# Mutating a minibinder against a Lepista nuda lectin

The target was the Jacalin-type lectin domain-containing protein from Lepista nuda, possibly a single domain of it.

Target sequence: MSLLPALITSKAVGNVTALNNWDDNVQVGLWPARENIQQILSVTLWVGANQINGIQTRYMMTNNSPQDSPVRGQQNGTQHVITAGANQFFVGIYGSRDNDPDTPTLRRLGFLLYDQNKGDVTPSGTFPPGPGTNTVGFTSLGLIVAFSGTTSATNNLDTLSVYKFQAGQEAVGVFNN

Starting minibinder: MEEERDPSYLERQERFKKVDLSFAKKLRSGNLPGLNPDSLADGGISREEYLEFLREFLRELDR

All structures and binding effects described here came from computation rather than measurement.

## The central loop and first helix

The first variant changed binder Leu32 to Glu, and predicted affinity fell far below that of the starting design, the initial reference. From the loop after the first helix, leucine had rested against target Tyr114, Asp120 and Val121. With glutamate, no reliable pose emerged. A negative charge is probably a poor fit beside two hydrophobic side chains and an aspartate.

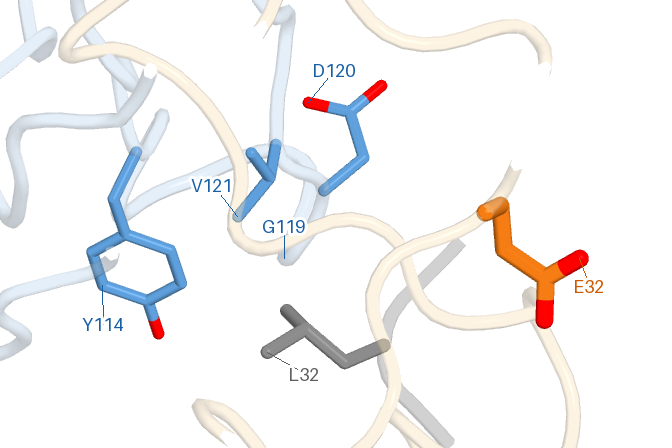
Leu32 to Glu overlaid on the earlier pose near target Tyr114, Asp120 and Val121, with the old side chain gray, the new one orange and target residues blue. The close-ups each come from a single predicted structure, whose polar contacts are dashed; a bond that most other predictions lack is treated as absent in the text.

Changing Leu27 to Val and Pro33 to Leu hurt predicted binding badly. Binder Leu27, in the first helix, had only grazed target Leu141, while Pro33 had lain against target Asp120 and made a backbone hydrogen bond with Val121. The variant could not be placed with confidence. Proline's rigidity may have held the loop in shape for that bond, though either mutation could have been responsible.

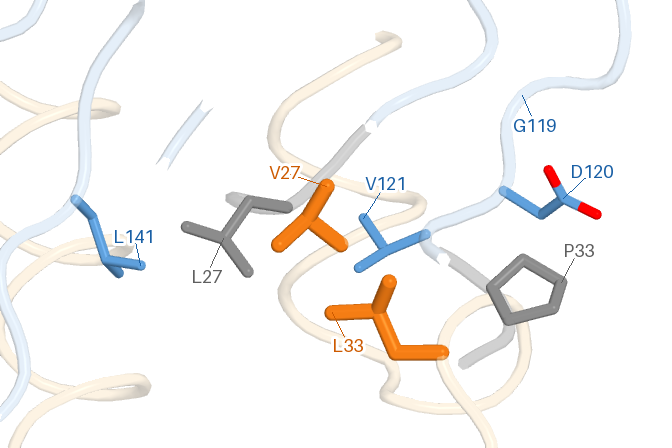
Leu27 to Val and Pro33 to Leu overlaid on the earlier pose near target Asp120, Val121 and Leu141.

For Phe16 to Leu, the binding prediction was a gain, and this variant became the reference. The first-helix phenylalanine had touched target Gln38, Leu143, Val145 and Phe165, whereas leucine kept only Leu143 and Phe165. Touching less of the target is no obvious advantage, but a smaller aliphatic side chain may have fitted this hydrophobic patch more comfortably.

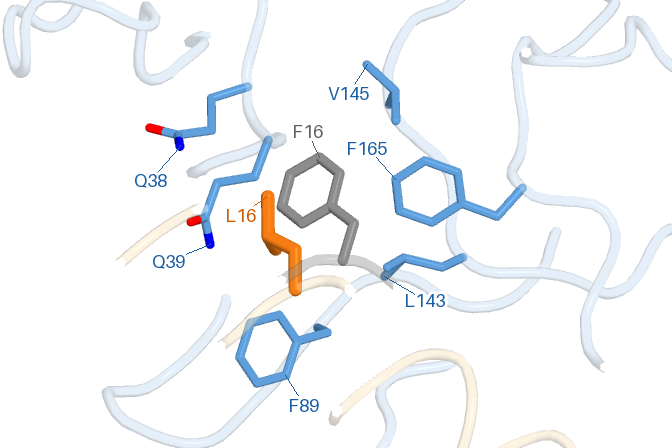
Phe16 to Leu among target Gln38, Leu143, Val145 and Phe165.

## The second and third helices

Following Gly43 to Gln, the modelled complex was much less stable. This glycine in the binder's second helix had sat in light contact with target Tyr94, Gly95, Ser96, Thr126 and Gly137. Glutamine left the pose uncertain, perhaps because so close an approach allowed no room for a side chain.

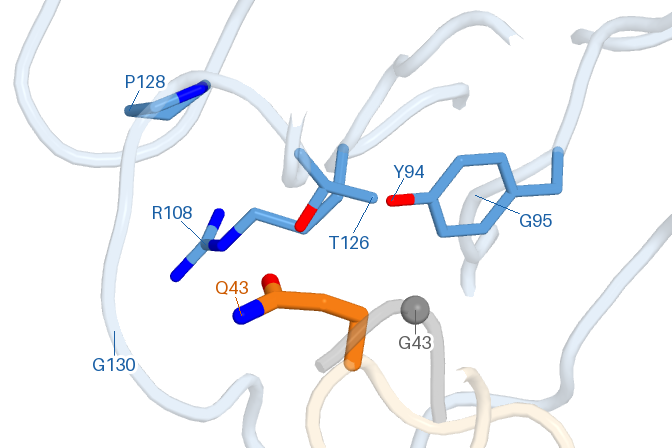
Gly43 to Gln near target Tyr94, Gly95 and Thr126.

With Leu16 to Ile and Phe53 to Tyr, predicted affinity improved on the reference, and both were carried forward. Binder Ile16 kept target Phe165 and exchanged Leu143 for Gln38, Gln39 and Phe89. In the third helix, Tyr53 stayed against target Thr139 and Leu141, lost Ser140, and added a hydrogen bond to the Leu141 backbone, something a phenylalanine side chain cannot offer. Binder Arg12 and Leu61 also reached target Asn64 and Gln169, respectively. Either the branched isoleucine or the new hydroxyl could have helped.

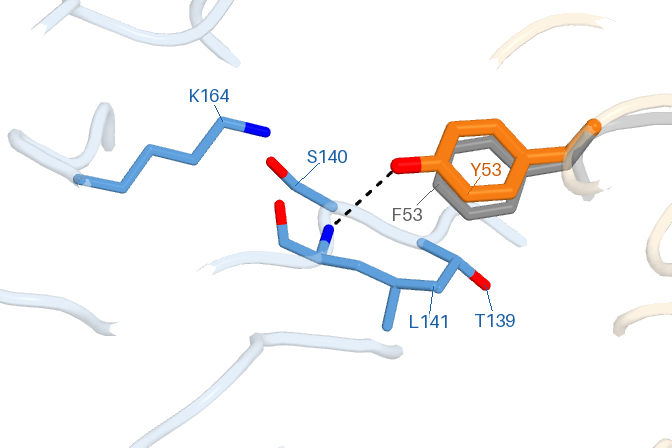
Phe53 to Tyr beside target Thr139, Ser140 and Leu141.

The Arg5 to Gly and Leu40 to Phe mutations together weakened predicted binding sharply. Near the binder's N-terminus, Arg5 had merely brushed target Met1, and glycine made no lasting contact. In the second helix, Leu40 had leaned on target Tyr94 and Pro123; phenylalanine kept Tyr94 but traded Pro123 for Leu112. Binder Leu27 also lost target Leu141. The ring may have been too bulky, although glycine's flexibility could have contributed.

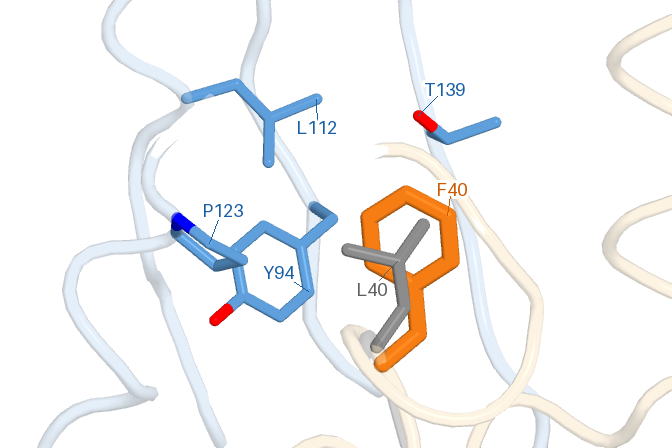
Leu40 to Phe among target Tyr94, Leu112 and Pro123.

The computed verdict on Leu32 to Glu with Tyr53 to Phe was a large loss. Binder Glu32 retained target Val121 but let go of Tyr114 and Asp120. Phe53 shifted toward target Gly137 and Phe138, giving up the hydrogen bond to Leu141. Since Glu32 alone had already been very costly, this variant said little about the value of the tyrosine hydroxyl.

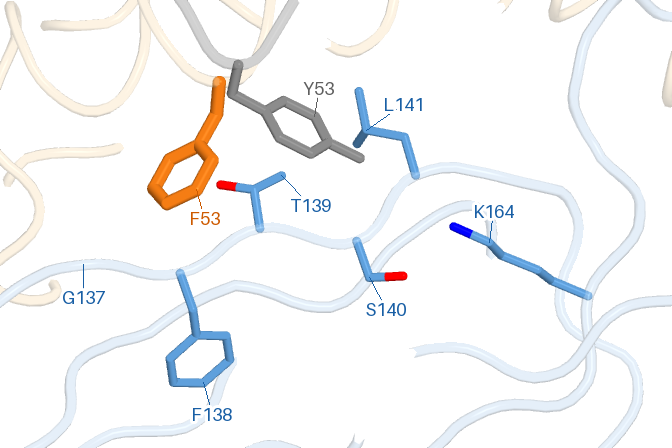
Tyr53 to Phe near target Gly137, Phe138, Thr139 and Leu141.

After Leu40 to Lys and Gly43 to Asn, the complex was predicted to be far less stable. No dependable pose remained to replace binder Leu40's contacts with target Tyr94 and Pro123, or Gly43's close approach to Ser96 and its neighbours. Putting a charge on a hydrophobic contact and filling a tight space were both plausible causes.

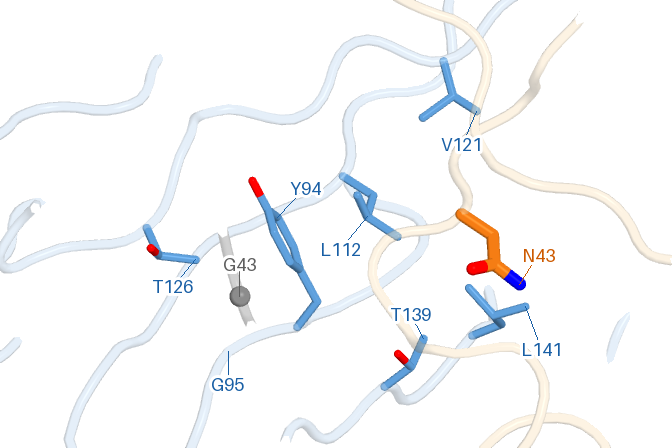
Gly43 to Asn overlaid on the earlier pose near target Tyr94, Gly95 and Thr126.

Asp42 to Lys with Leu54 to Phe brought a steep decline in predicted affinity. Binder Asp42, in the second helix, had hydrogen-bonded to target Tyr94 and Thr126. Lysine held no consistent contact, and the pose shifted. In the third helix, position 54 only exchanged a faint touch on target Leu141 for one on Thr139. The lost hydrogen bonds seem the likelier cause, since a long, positive side chain cannot stand in for a short acceptor, but the mutations were not separated.

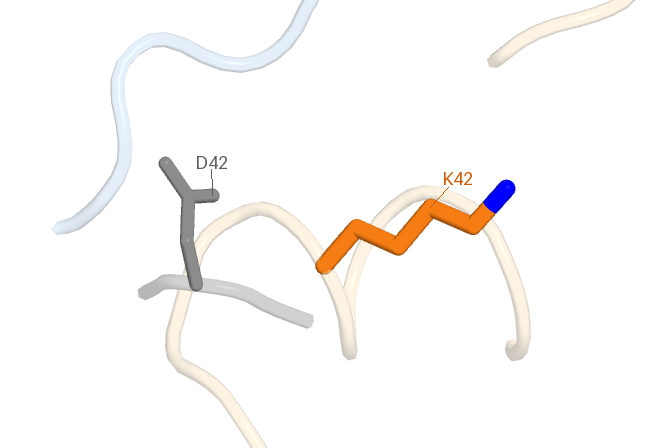
Asp42 to Lys, with the old binder overlaid on the new pose and no target residue close enough to draw.

Changing Glu3 to Ala and Phe57 to Tyr helped predicted binding, making this variant the reference. Position 3, in the binder's N-terminal tail, had no stable contact before or after. Tyr57, in the third helix, kept target Leu141 and added Gly142. Elsewhere, binder Ile16 and Asp20 gained target Leu143 and binder Leu35 gained Leu112, while some contacts lapsed, including Asp20's hydrogen bond to the target Gly168 backbone. Tyrosine's longer reach may have helped seat the binder, though Ala3 could not be ruled out.

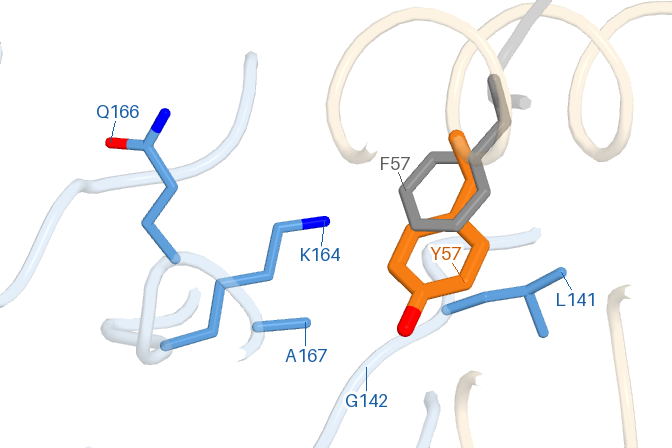
Phe57 to Tyr beside target Leu141 and Gly142.

## Along the first helix and into the loop

For Phe23 to Leu, the binding prediction was a heavy loss. The ring, in the binder's first helix, had spanned target Val91, Tyr114 and Gly142. Leucine instead met Val121 and Leu141 in a different pose. Hydrophobicity alone was apparently insufficient here, and the broad aromatic face probably helped fix the binder's position.

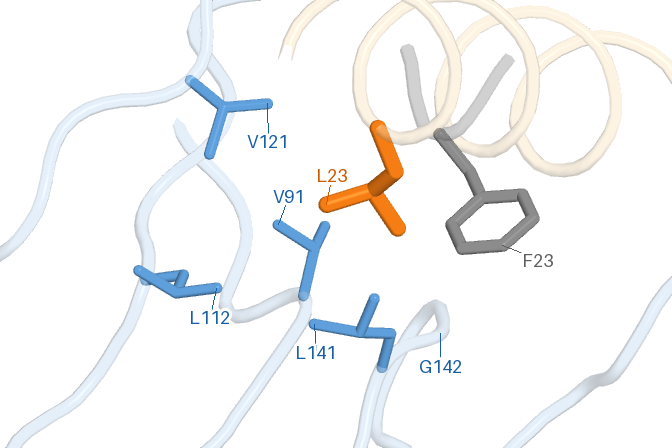
Phe23 to Leu near target Val91, Val121, Leu141 and Gly142, with the old binder overlaid on the new pose.

Following Arg15 to Tyr and Leu35 to Lys, the computed complex was much less stable. Binder Arg15 had only skimmed target Gln39 and Phe89 from the first helix, whereas the loop's Leu35 had nestled against target Leu112 and Val121. The variant had no trustworthy pose. Burying lysine against those nonpolar residues was the more obvious suspect, but it was never tested alone.

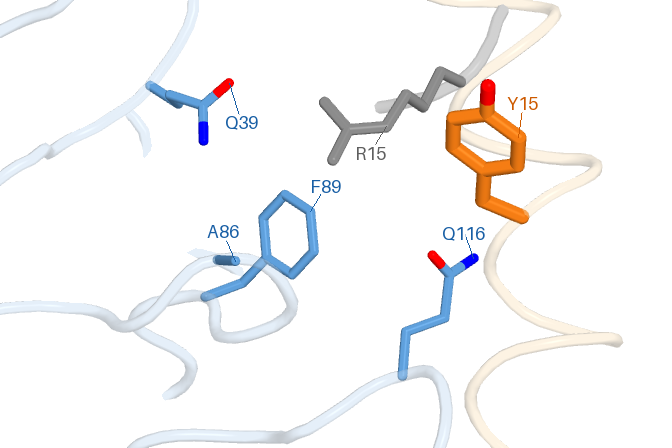
Arg15 to Tyr overlaid on the earlier pose near target Gln39 and Phe89.

With Tyr9 to Glu and Gly43 to Gln, predicted affinity dropped far below the reference. Binder Tyr9, early in the first helix, had covered target Leu4 and Thr62; glutamate hydrogen-bonded to Asn36 instead. Gln43 pressed against target Tyr94 and lost glycine's backbone hydrogen bond to Ser96. The pose shifted, and binder Arg12 lost its hydrogen bonds to target Gln38 and Thr62. Gln43 had been damaging by itself, so the effect of Glu9 remained unclear.

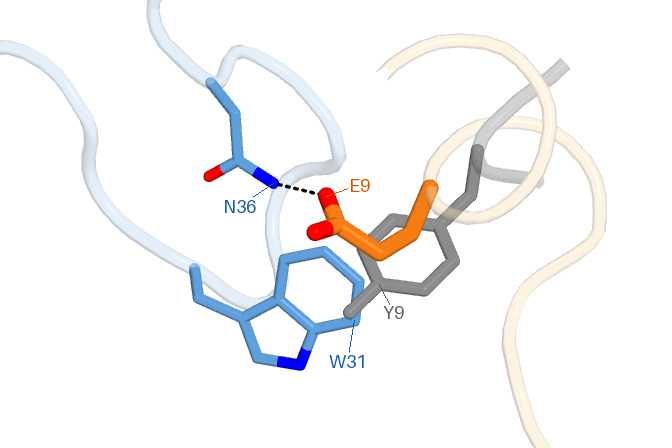
Tyr9 to Glu near target Trp31 and Asn36, with the old binder overlaid on the new pose.

## Around the second helix

The combination of Gly34 to Ile and Ser39 to His severely hurt predicted binding. Binder Gly34, in the loop, had lightly touched target Val121 and Pro123, and Ser39, in the second helix, had brushed Pro123. The variant's placement was uncertain. Both mutations added bulk, and isoleucine may also have resisted a loop shape open to glycine.

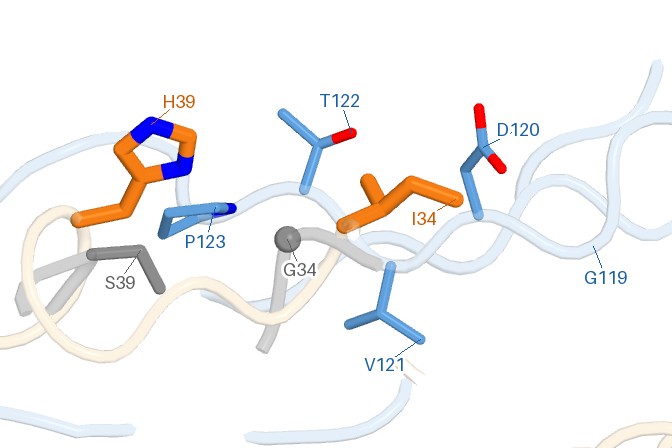
Gly34 to Ile and Ser39 to His near target Val121, Thr122 and Pro123.

For Ser39 to His alone, the computed result was a loss, though a milder one. Histidine kept the faint contact with target Pro123 and added another with Tyr94, which did not explain the decline. The comparison did suggest that Ile34 had added to the previous variant's damage.

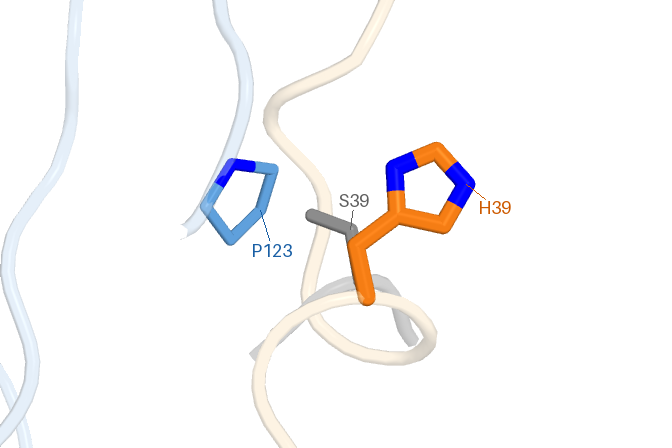
Ser39 to His beside target Pro123.

When Gly43 to Gln was made alone on the current reference, the modelled complex was far less stable. Contact with target Tyr94 again replaced the backbone hydrogen bond to Ser96. Farther away, binder Ile16 and Asp20 lost target Leu143, and binder Phe23 lost Gly142. A side chain at position 43 may have acted as a wedge, loosening the first helix too.

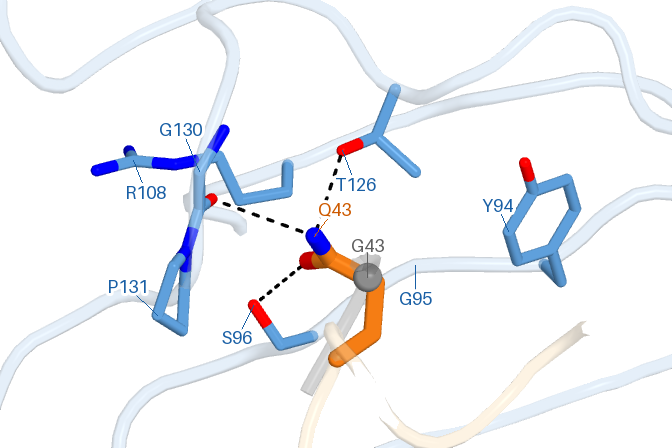
Gly43 to Gln among target Tyr94, Gly95, Ser96 and Thr126.

Asp6 to Gly with Ser39 to His produced a large decline in predicted affinity. Neither residue at binder position 6, just before the first helix, had a persistent contact. His39 sat more firmly against target Pro123 than serine had, and binder Asp42 lost its hydrogen bond to target Tyr94. The result was worse than with His39 alone, hinting that Asp6 mattered indirectly, perhaps by stabilizing the start of the helix.

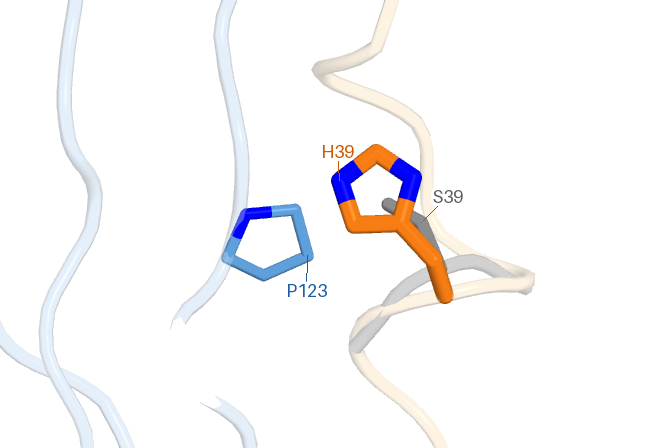
Ser39 to His next to target Pro123.

## The whole interface

The best design carried Glu3 to Ala, Phe16 to Ile, Phe53 to Tyr and Phe57 to Tyr. It was predicted to bind far better than the start, with a confidently modelled interface.

Final minibinder: MEAERDPSYLERQERIKKVDLSFAKKLRSGNLPGLNPDSLADGGISREEYLEYLREYLRELDR

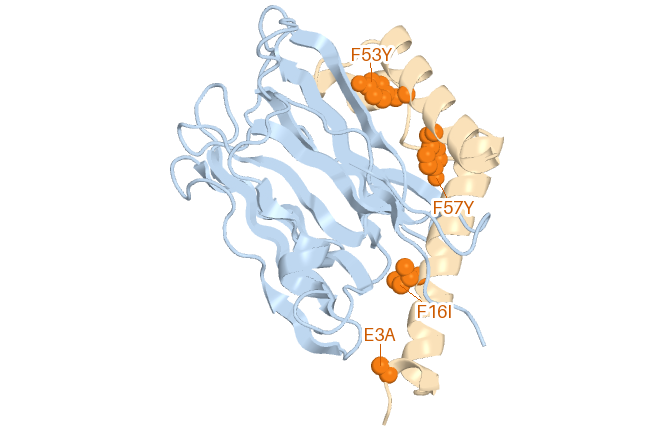
The final complex, with the target pale blue, the binder pale orange and side chains that differ from the start shown as orange spheres.

On the binder's first helix, the predictions favored an aliphatic residue at position 16, against target Phe89, Leu143 and Phe165, and an aromatic ring at 23, against target Val91 and Tyr114. In the loop, they favored keeping Leu32 and Leu35 on the hydrophobic surface around target Val121, with Pro33 making its backbone hydrogen bond. The second helix did best with leucine at 40, aspartate at 42 to bond with target Tyr94 and Thr126, and glycine at 43 beside target Ser96. The evidence for positions 33, 35, 40 and 42 came only from paired mutations.

Tyrosines at binder positions 53 and 57 suited the stretch from target Phe138 to Gly142, although each arrived with another mutation and Tyr53's hydrogen bond was absent from the final model. Above all, the predictions favored keeping charges off the hydrophobic contacts, preserving the ring at 23, and avoiding extra bulk at 39, probably at 34, and especially at 43.